The target is a PF06252 family protein from Leptospira.

Target sequence: MSSLSQVWTLKSKAGISEENFRILIESVSKQQSSKKLSKVQLEKLAQAIYELHPELKKKKNGHRTPNKYKSIPKNVSNLTSILTPDQNELIKNLVTALNLSGNYENLSTDSLPVRMFSKSLKELSRHEAQSVTEALKGMLIRENQEQFDKLLKSGFSRTESIFKTLRLILVKGMGV

Starting minibinder: SFAFLRILASPDPAQRRRRRRLERFIQRSSDELAARAAGGGLSREERNRLLTAFFREIEEFASQ

In silico complex, binder last:
Amino acid sequence: MSSLSQVWTLKSKAGISEENFRILIESVSKQQSSKKLSKVQLEKLAQAIYELHPELKKKKNGHRTPNKYKSIPKNVSNLTSILTPDQNELIKNLVTALNLSGNYENLSTDSLPVRMFSKSLKELSRHEAQSVTEALKGMLIRENQEQFDKLLKSGFSRTESIFKTLRLILVKGMGV
Amino acid sequence: SFAFLRILASPDPAQRRRRRRLERFIQRSSDELAARAAGGGLSREERNRLLTAFFREIEEFASQ
Repeated sequence: MSSLSQVWTLKSKAGISEENFRILIESVSKQQSSKKLSKVQLEKLAQAIYELHPELKKKKNGHRTPNKYKSIPKNVSNLTSILTPDQNELIKNLVTALNLSGNYENLSTDSLPVRMFSKSLKELSRHEAQSVTEALKGMLIRENQEQFDKLLKSGFSRTESIFKTLRLILVKGMGV
Repeated sequence: SFAFLRILASPDPAQRRRRRRLERFIQRSSDELAARAAGGGLSREERNRLLTAFFREIEEFASQ
């Protein structure tokens, strides 16, 4: 069986939505879909799923076929259901930036956690917090779509464009 | 409860010098971090770590 079959099995077992799966795919590639993922990218994706959903980790002997990446990282540093303090802080700051944009009156730090996962912010796992973070970045981009697109067309990377867009939001009421 | 929010959102004219200094810091910080990101090849975790650092530096500056 190829690594593709393993990844689909993990997606199904973890209950990962198609949207969240695309986020995971982006974490190991430049693509937003599973189309044309290389063997190495598929293996990294499976590893990422295991790191975010350690409950899917079978007994050591649950996977019998030899594979190139026989050691699954034991990095469960996210301690199952608890997001890190850094993730908590970033989510709060992104919500603050969105509210400063003036297009949201009272976006709560719990708004997306509740909508996406039926949890409060502090109940999120590290994987869930990553998903909320990317959703908030997407909202930030959409509120500033024209400027963001101009930055990309000018040759800035996606991450550069996010930083420059944040600058615009944080200071736009004071000088454009 | 962020200090940078209190300064950036304040209509108080007495805060104008403080607000302008914070704005210049934000502009410099965003440009520096954007330049660090320009090389490409950053993982999602590395990109989010840079964003965390950005907001943390802004809050530290605002709290002085």

All structures and binding effects here are computed estimates that would need confirming by experiment.

The first trial is Q27→H, in the binder's helix 2, where the glutamine rests against target R167. Relative to the parent (the best design so far, here the starting one), the substitution is predicted to give an equivalent binder. Histidine lies against R167 too, so either side chain seems able to supply this contact. The parent keeps Q27.

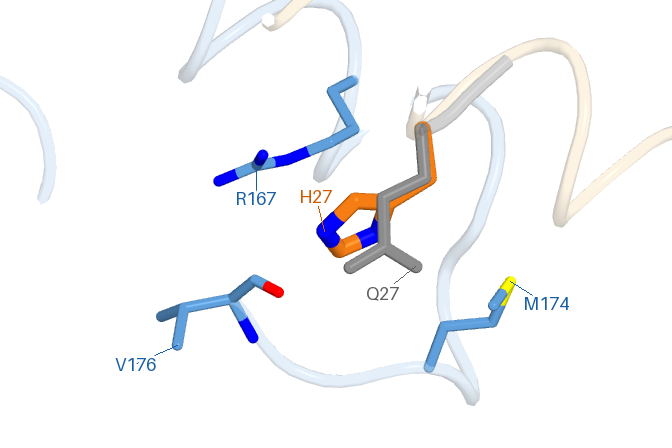
Q27→H near target R167, M174 and V176, with the parent laid onto the new pose, the old side chain in gray, the new one in orange and target residues in blue. The close-ups each come from a single predicted structure, whose polar contacts are dashed; a bond that most other predictions lack is treated as absent in the text.

F55→N changes a helix 3 phenylalanine that sits among target L90, N93, L94 and L166. The variant is expected to fall far short of the parent in binding the target. It has no reliable docked position, so its contacts are unknown. A small polar amide is probably a poor replacement for a ring covering three leucines, and F55 stays.

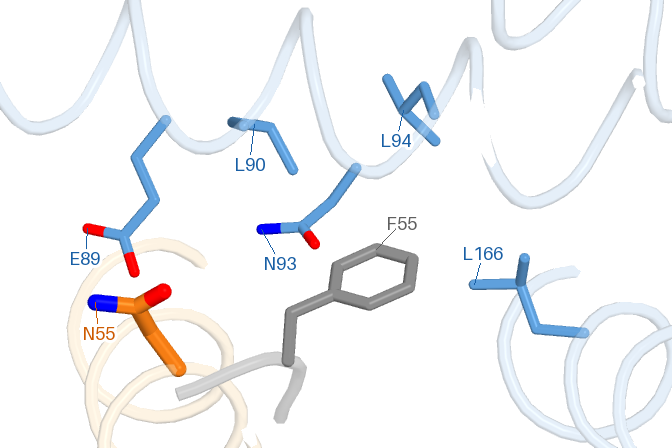
F55→N laid onto the parent's pose, with target E89, L90, N93, L94 and L166.

In helix 1, F4→T replaces a ring that leans on target T96. With this substitution, the modelled complex seems more loosely bound. The threonine finds no steady partner on the target, and binder I26 also loses touch with target V171. The shorter side chain likely cannot span the gap that phenylalanine does, so F4 is retained.

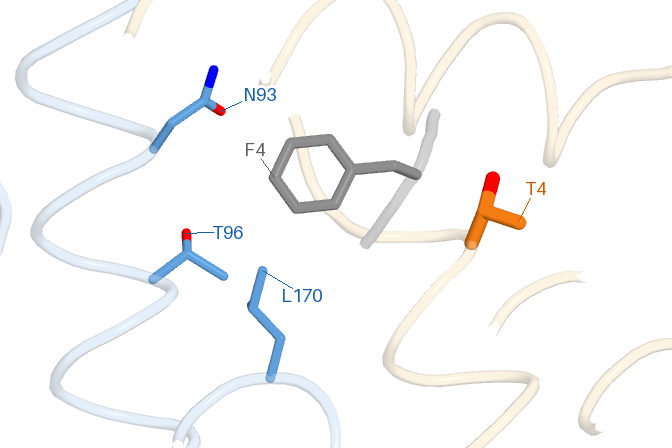
F4→T with target N93, T96 and L170.

R56→K alters a helix 3 arginine that forms salt bridges with target D86 and E89. The variant is predicted to associate far less readily than the parent, and it cannot be placed on the target with confidence. Since lysine keeps the positive charge, charge alone appears insufficient. Arginine's longer reach and broad guanidinium group may be what lets it engage both carboxylates, and R56 stays.

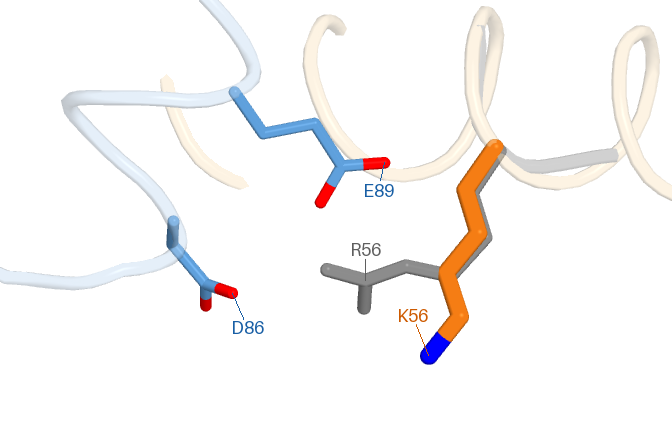
R56→K laid onto the parent's pose, beside target D86 and E89.

Also in helix 3, F54→E replaces a phenylalanine nestled against target F163, L166 and L170. The substitution is computed to leave the binder much less sticky toward the target, and it is dropped. No dependable binding geometry emerges. The likely cost is twofold: an aromatic contact disappears, and a carboxylate would have to give up its water to face three nonpolar side chains.

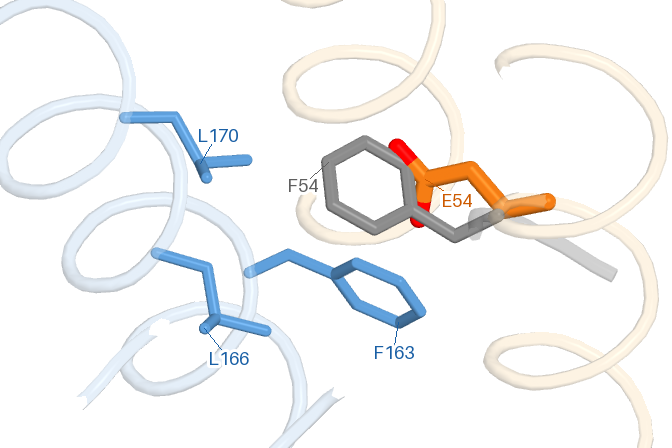
F54→E laid onto the parent's pose, with target F163, L166 and L170.

A34→R puts a long, positive side chain in helix 2, where alanine touches target E160. Relative to the parent, this makes a poorer binder in the prediction. One might expect arginine to pair with E160, but the placement is too uncertain to show any such pair. Target K164 and R167 are also in this region and may repel it. The parent is unchanged.

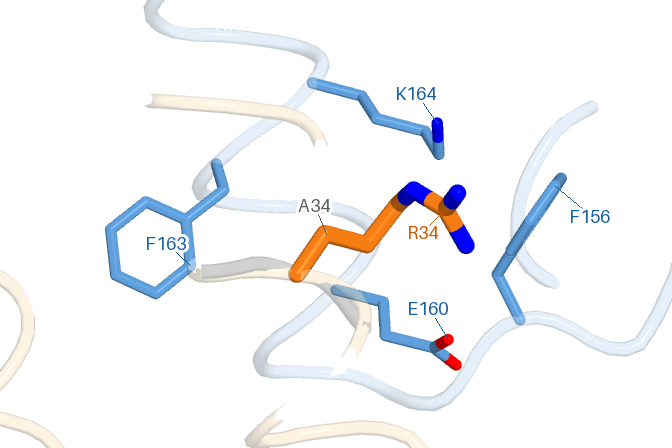
A34→R laid onto the parent's pose, near target F156, E160, F163 and K164.

A34→Y tries a large, neutral ring in place of the same alanine beside target E160. This variant is expected to fall well short of the parent in binding and is set aside. Again there is no trustworthy pose. The rigid ring may be hard to fit where a methyl group sits, though no contacts are available to confirm that.

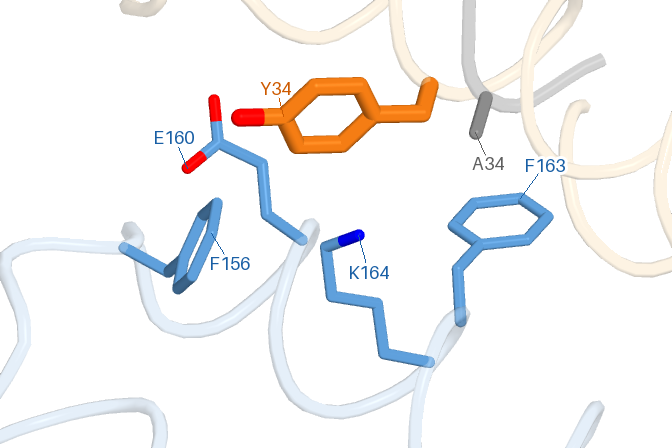
A34→Y with target F156, E160, F163 and K164.

R47→Y changes a helix 3 arginine that rests on target T159 and lies close to the like charge of target K137. With tyrosine there, the predicted complex seems more loosely bound. The ring contacts target K137, I162 and F163, while F163 gains a contact with binder A37 and loses the one with binder F54. Any relief from charge repulsion may be outweighed by this rearranged packing, and the tyrosine is not kept.

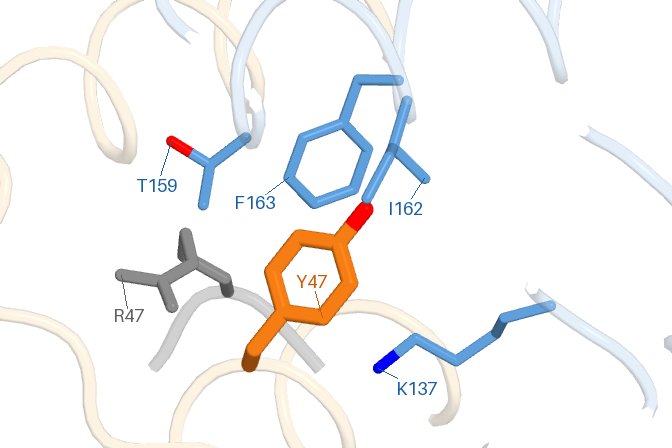
R47→Y with target K137, T159, I162 and F163.

F55→I returns to the binder phenylalanine that covers target L90, N93, L94 and L166, this time with a hydrophobic replacement. The variant is predicted to associate much less readily than the parent, and its position on the target is unresolved. Taken with the asparagine result, this suggests that the site needs the size or flat shape of the ring as well as its hydrophobicity. F55 stays.

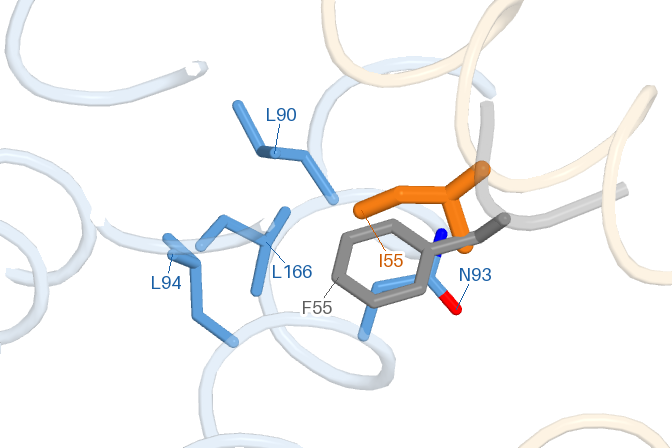
F55→I with target L90, N93, L94 and L166.

R47→E reverses the charge of the binder arginine that sits on target T159 next to target K137. The substitution is computed to render the binder far stickier toward the target. E47 forms salt bridges with target K137 and R158, and it adds a hydrogen bond to T159 while still resting against it. Elsewhere, binder A37 gains a backbone hydrogen bond to target S157, and binder A38 eases away from target E160.

The glutamate does come near the like charge of target E134, but turning a repulsion into attractions apparently more than pays for that. This would also explain why a neutral tyrosine is not enough. The R47→E variant becomes the parent.

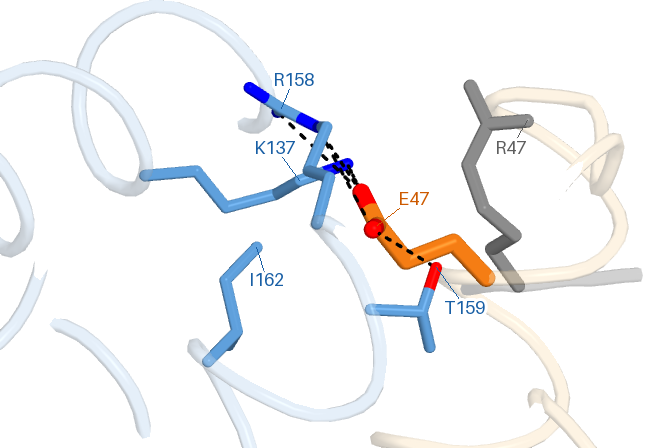
R47→E with target K137, R158, T159 and I162.

E23→V changes a helix 2 glutamate that, in this parent, touches target M174. The substitution is predicted to make an equivalent binder. Valine contacts both V171 and M174 on the target, while binder R44 now meets target R158 and comes close to the like charge of target K137. A small hydrophobic gain may be offset by that repulsion, or the position may simply matter little. E23 stays.

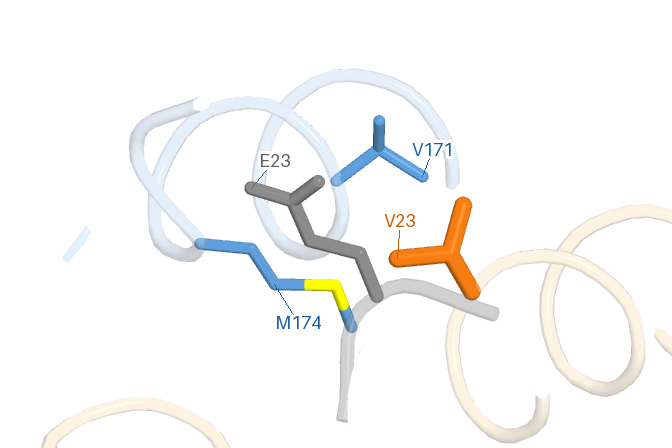
E23→V with target V171 and M174.

A34→E places an acid at the helix 2 alanine that touches target E160. The variant is expected to surpass the parent in binding the target. E34 lies along target E160, F163 and K164 and forms a salt bridge with K164, which binder D31 gives up. Binder F4 also regains its contact with target T96.

Despite the acidic neighbor, a flexible, negative side chain seems to suit this spot because it can reach the lysine while adding packing. That fits the arginine and tyrosine results too, although those come from an earlier parent. The parent now carries A34→E + R47→E.

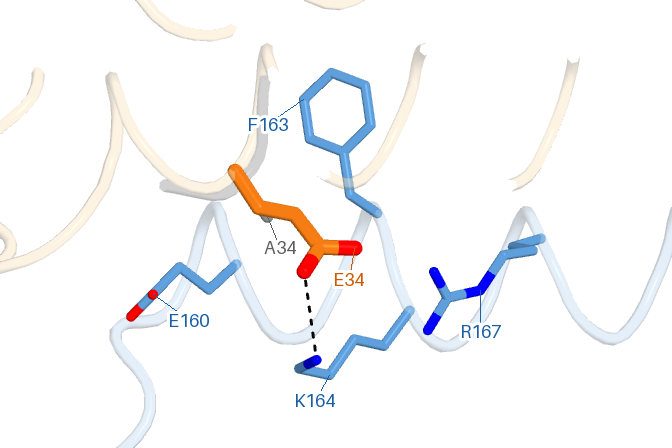
A34→E with target E160, F163, K164 and R167.

L5→A trims a helix 1 leucine that lies against target T96 and L100. With this substitution, the modelled complex seems more tightly bound. The alanine only grazes those two residues, and binder L8 loses target M174. However, binder F2, Q27 and F55 pick up contacts with target T96, M174 and L94, respectively. Alanine's own contacts do not explain the gain; removing bulk may let the rest of the binder settle better. The parent becomes L5→A + A34→E + R47→E.

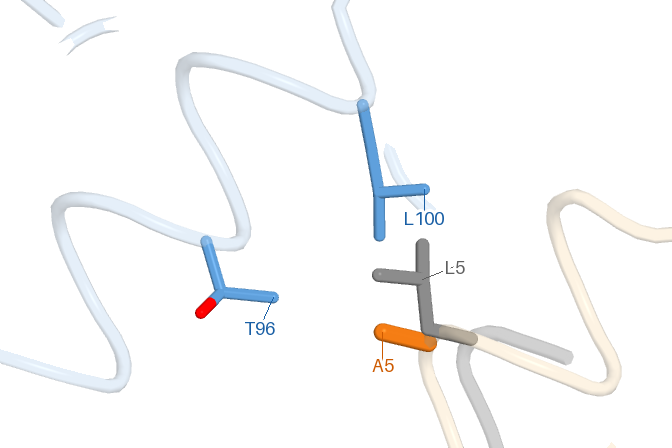
L5→A with target T96 and L100.

F2→P changes the loop at the binder's N-terminus, where phenylalanine spreads over target K92, N93 and T96. The variant is predicted to associate about as readily as the parent. Proline keeps only the T96 contact, and binder Q27 parts from target M174. The ring's extra contacts therefore seem to be worth little, perhaps because the chain end is mobile. F2 stays.

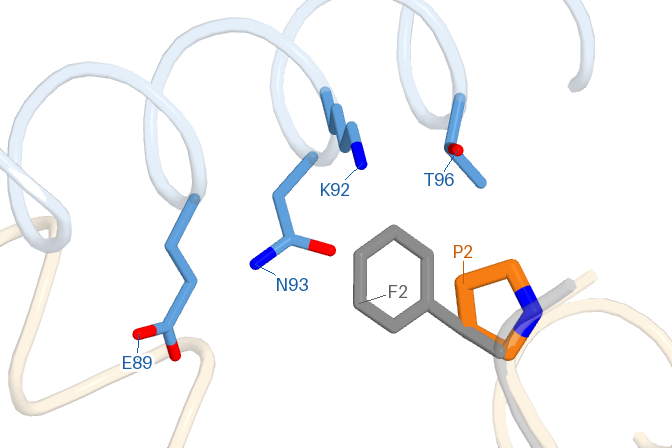
F2→P with target E89, K92, N93 and T96.

A9→Q lengthens a helix 1 residue that only just reaches target L100. The computed result is a binder no more or less sticky toward the target. Glutamine makes fuller contact with L100, while binder Q27 loses target M174. Laying a polar side chain against a leucine probably earns little, and the parent keeps A9.

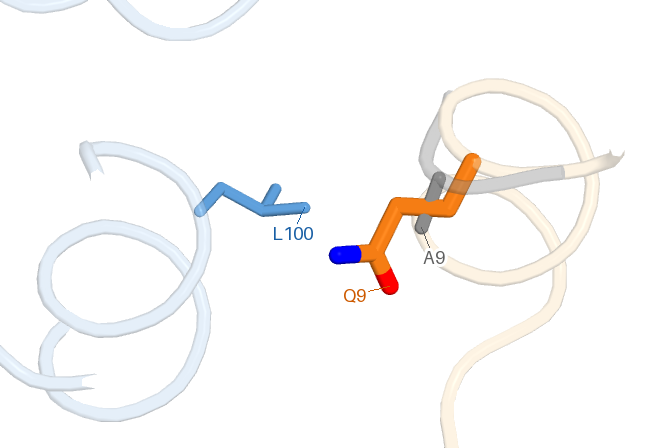
A9→Q with target L100.

E34→Y replaces the binder glutamate that lies along target E160, F163 and K164 and, in the current parent, forms salt bridges with both K164 and R167. Relative to the parent, it is predicted to make a poorer binder. Tyrosine contacts target F156, E160 and K164 but cannot form either bridge. Binder Q27 gains a backbone hydrogen bond to target R167 and loses target M174. Charge pairing appears to be worth more here than aromatic surface, so E34 stays.

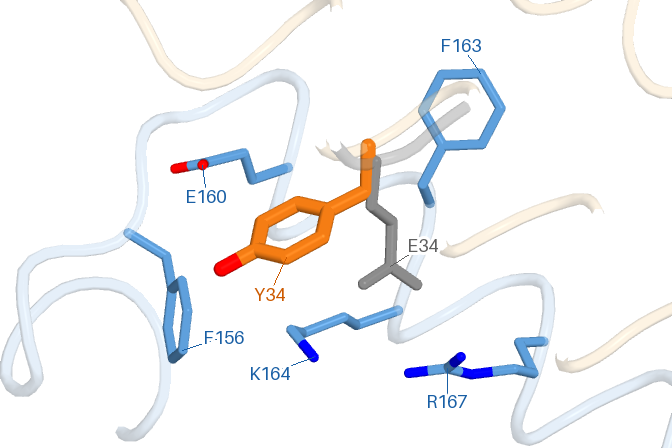
E34→Y with target F156, E160, F163, K164 and R167.

S30→D introduces an acid at a helix 2 serine that hydrogen bonds to target R167. The variant is expected to fall far short of the parent in binding. Aspartate hardly reaches R167 and forms no salt bridge. That arginine instead meets binder I26, through packing and a backbone hydrogen bond. Binder Q27 loses target R167 and M174, and binder F2 loses target T96.

With binder D31 and E34 already paired to R167, another carboxylate may crowd the site with negative charge and disturb a geometry that the small hydroxyl fits. S30 is retained.

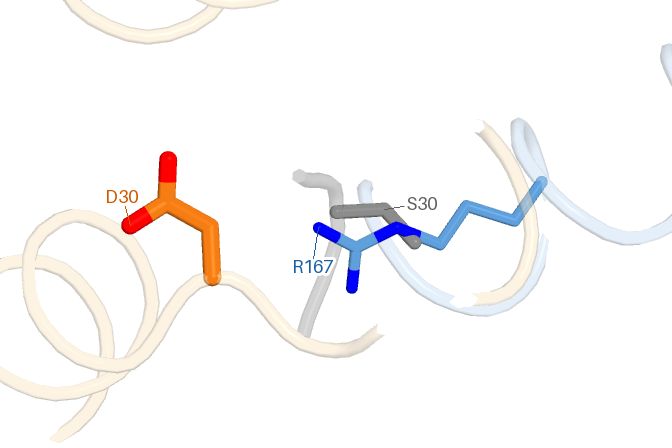
S30→D beside target R167, with the parent laid onto the new pose.

A38→Y enlarges a residue in the loop after helix 2, where alanine just brushes target E160. With tyrosine, the predicted complex seems just as tightly bound. The ring likewise makes only glancing contact with E160, and binder Q27 loses target M174. The added bulk probably points toward solvent, and A38 stays.

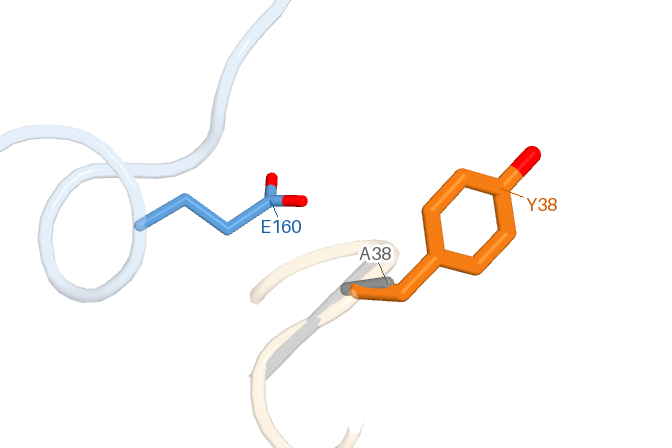
A38→Y with target E160.

I26→S changes a helix 2 isoleucine that presses against target L170 and V171. The variant is predicted to associate far less readily than the parent. Serine keeps only L170, and binder E23 and Q27 lose target V171 and R167, respectively. Helix 1 contacts shift as well: binder F4 gains target L100 and L170, while binder L8 trades L170 for L100. The isoleucine likely fills a hydrophobic space that helps position both helices, and it is kept.

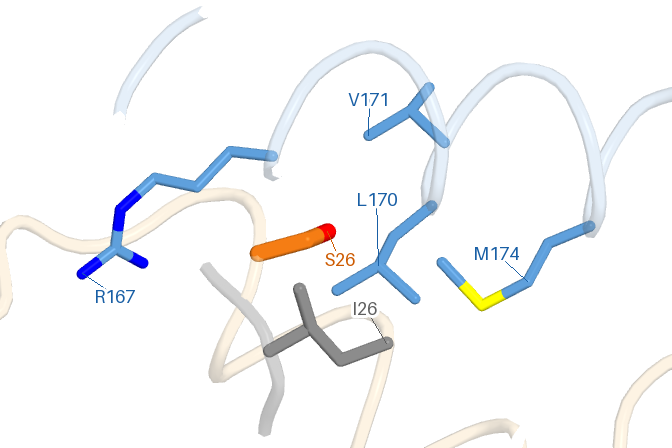
I26→S with target R167, L170, V171 and M174.

The best design overall is L5→A + A34→E + R47→E. It has a confidently modelled interface and is predicted to bind far better than the starting design.

Final sequence: SFAFARILASPDPAQRRRRRRLERFIQRSSDELEARAAGGGLSREEENRLLTAFFREIEEFASQ

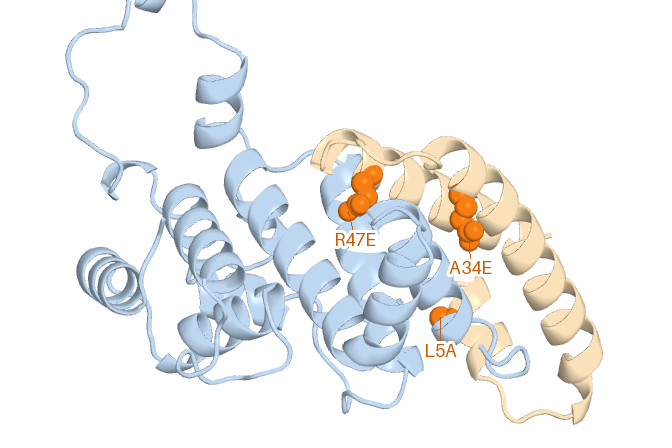
The whole final complex, with the target in pale blue, the binder in pale orange and the side chains of L5→A + A34→E + R47→E as orange spheres.

For this target, the predictions favor a hydrophobic center flanked by well-matched charges. The center relies on binder F54 against target F163 and L170, binder F55 against target L90, L94 and L166, and binder I26 against target L170 and V171. The polar replacements tried at these positions are all very costly, and even isoleucine does not stand in for F55. In helix 1, the predictions prefer phenylalanine to threonine at position 4 but alanine to leucine at position 5, so more hydrophobic bulk is not always better.

Around the center, they favor glutamate at binder position 47, facing target K137 and R158, which gives the largest predicted gain. They also favor glutamate at binder position 34, facing target K164 and R167. Arginine and tyrosine do worse at both. The shape of a polar side chain seems to count as well: target D86 and E89 are better served by arginine than by lysine at binder position 56, and target R167 by serine than by aspartate at binder position 30. The substitutions tried at binder positions 2, 9, 23, 27 and 38 leave predicted binding about the same, even where they add a contact.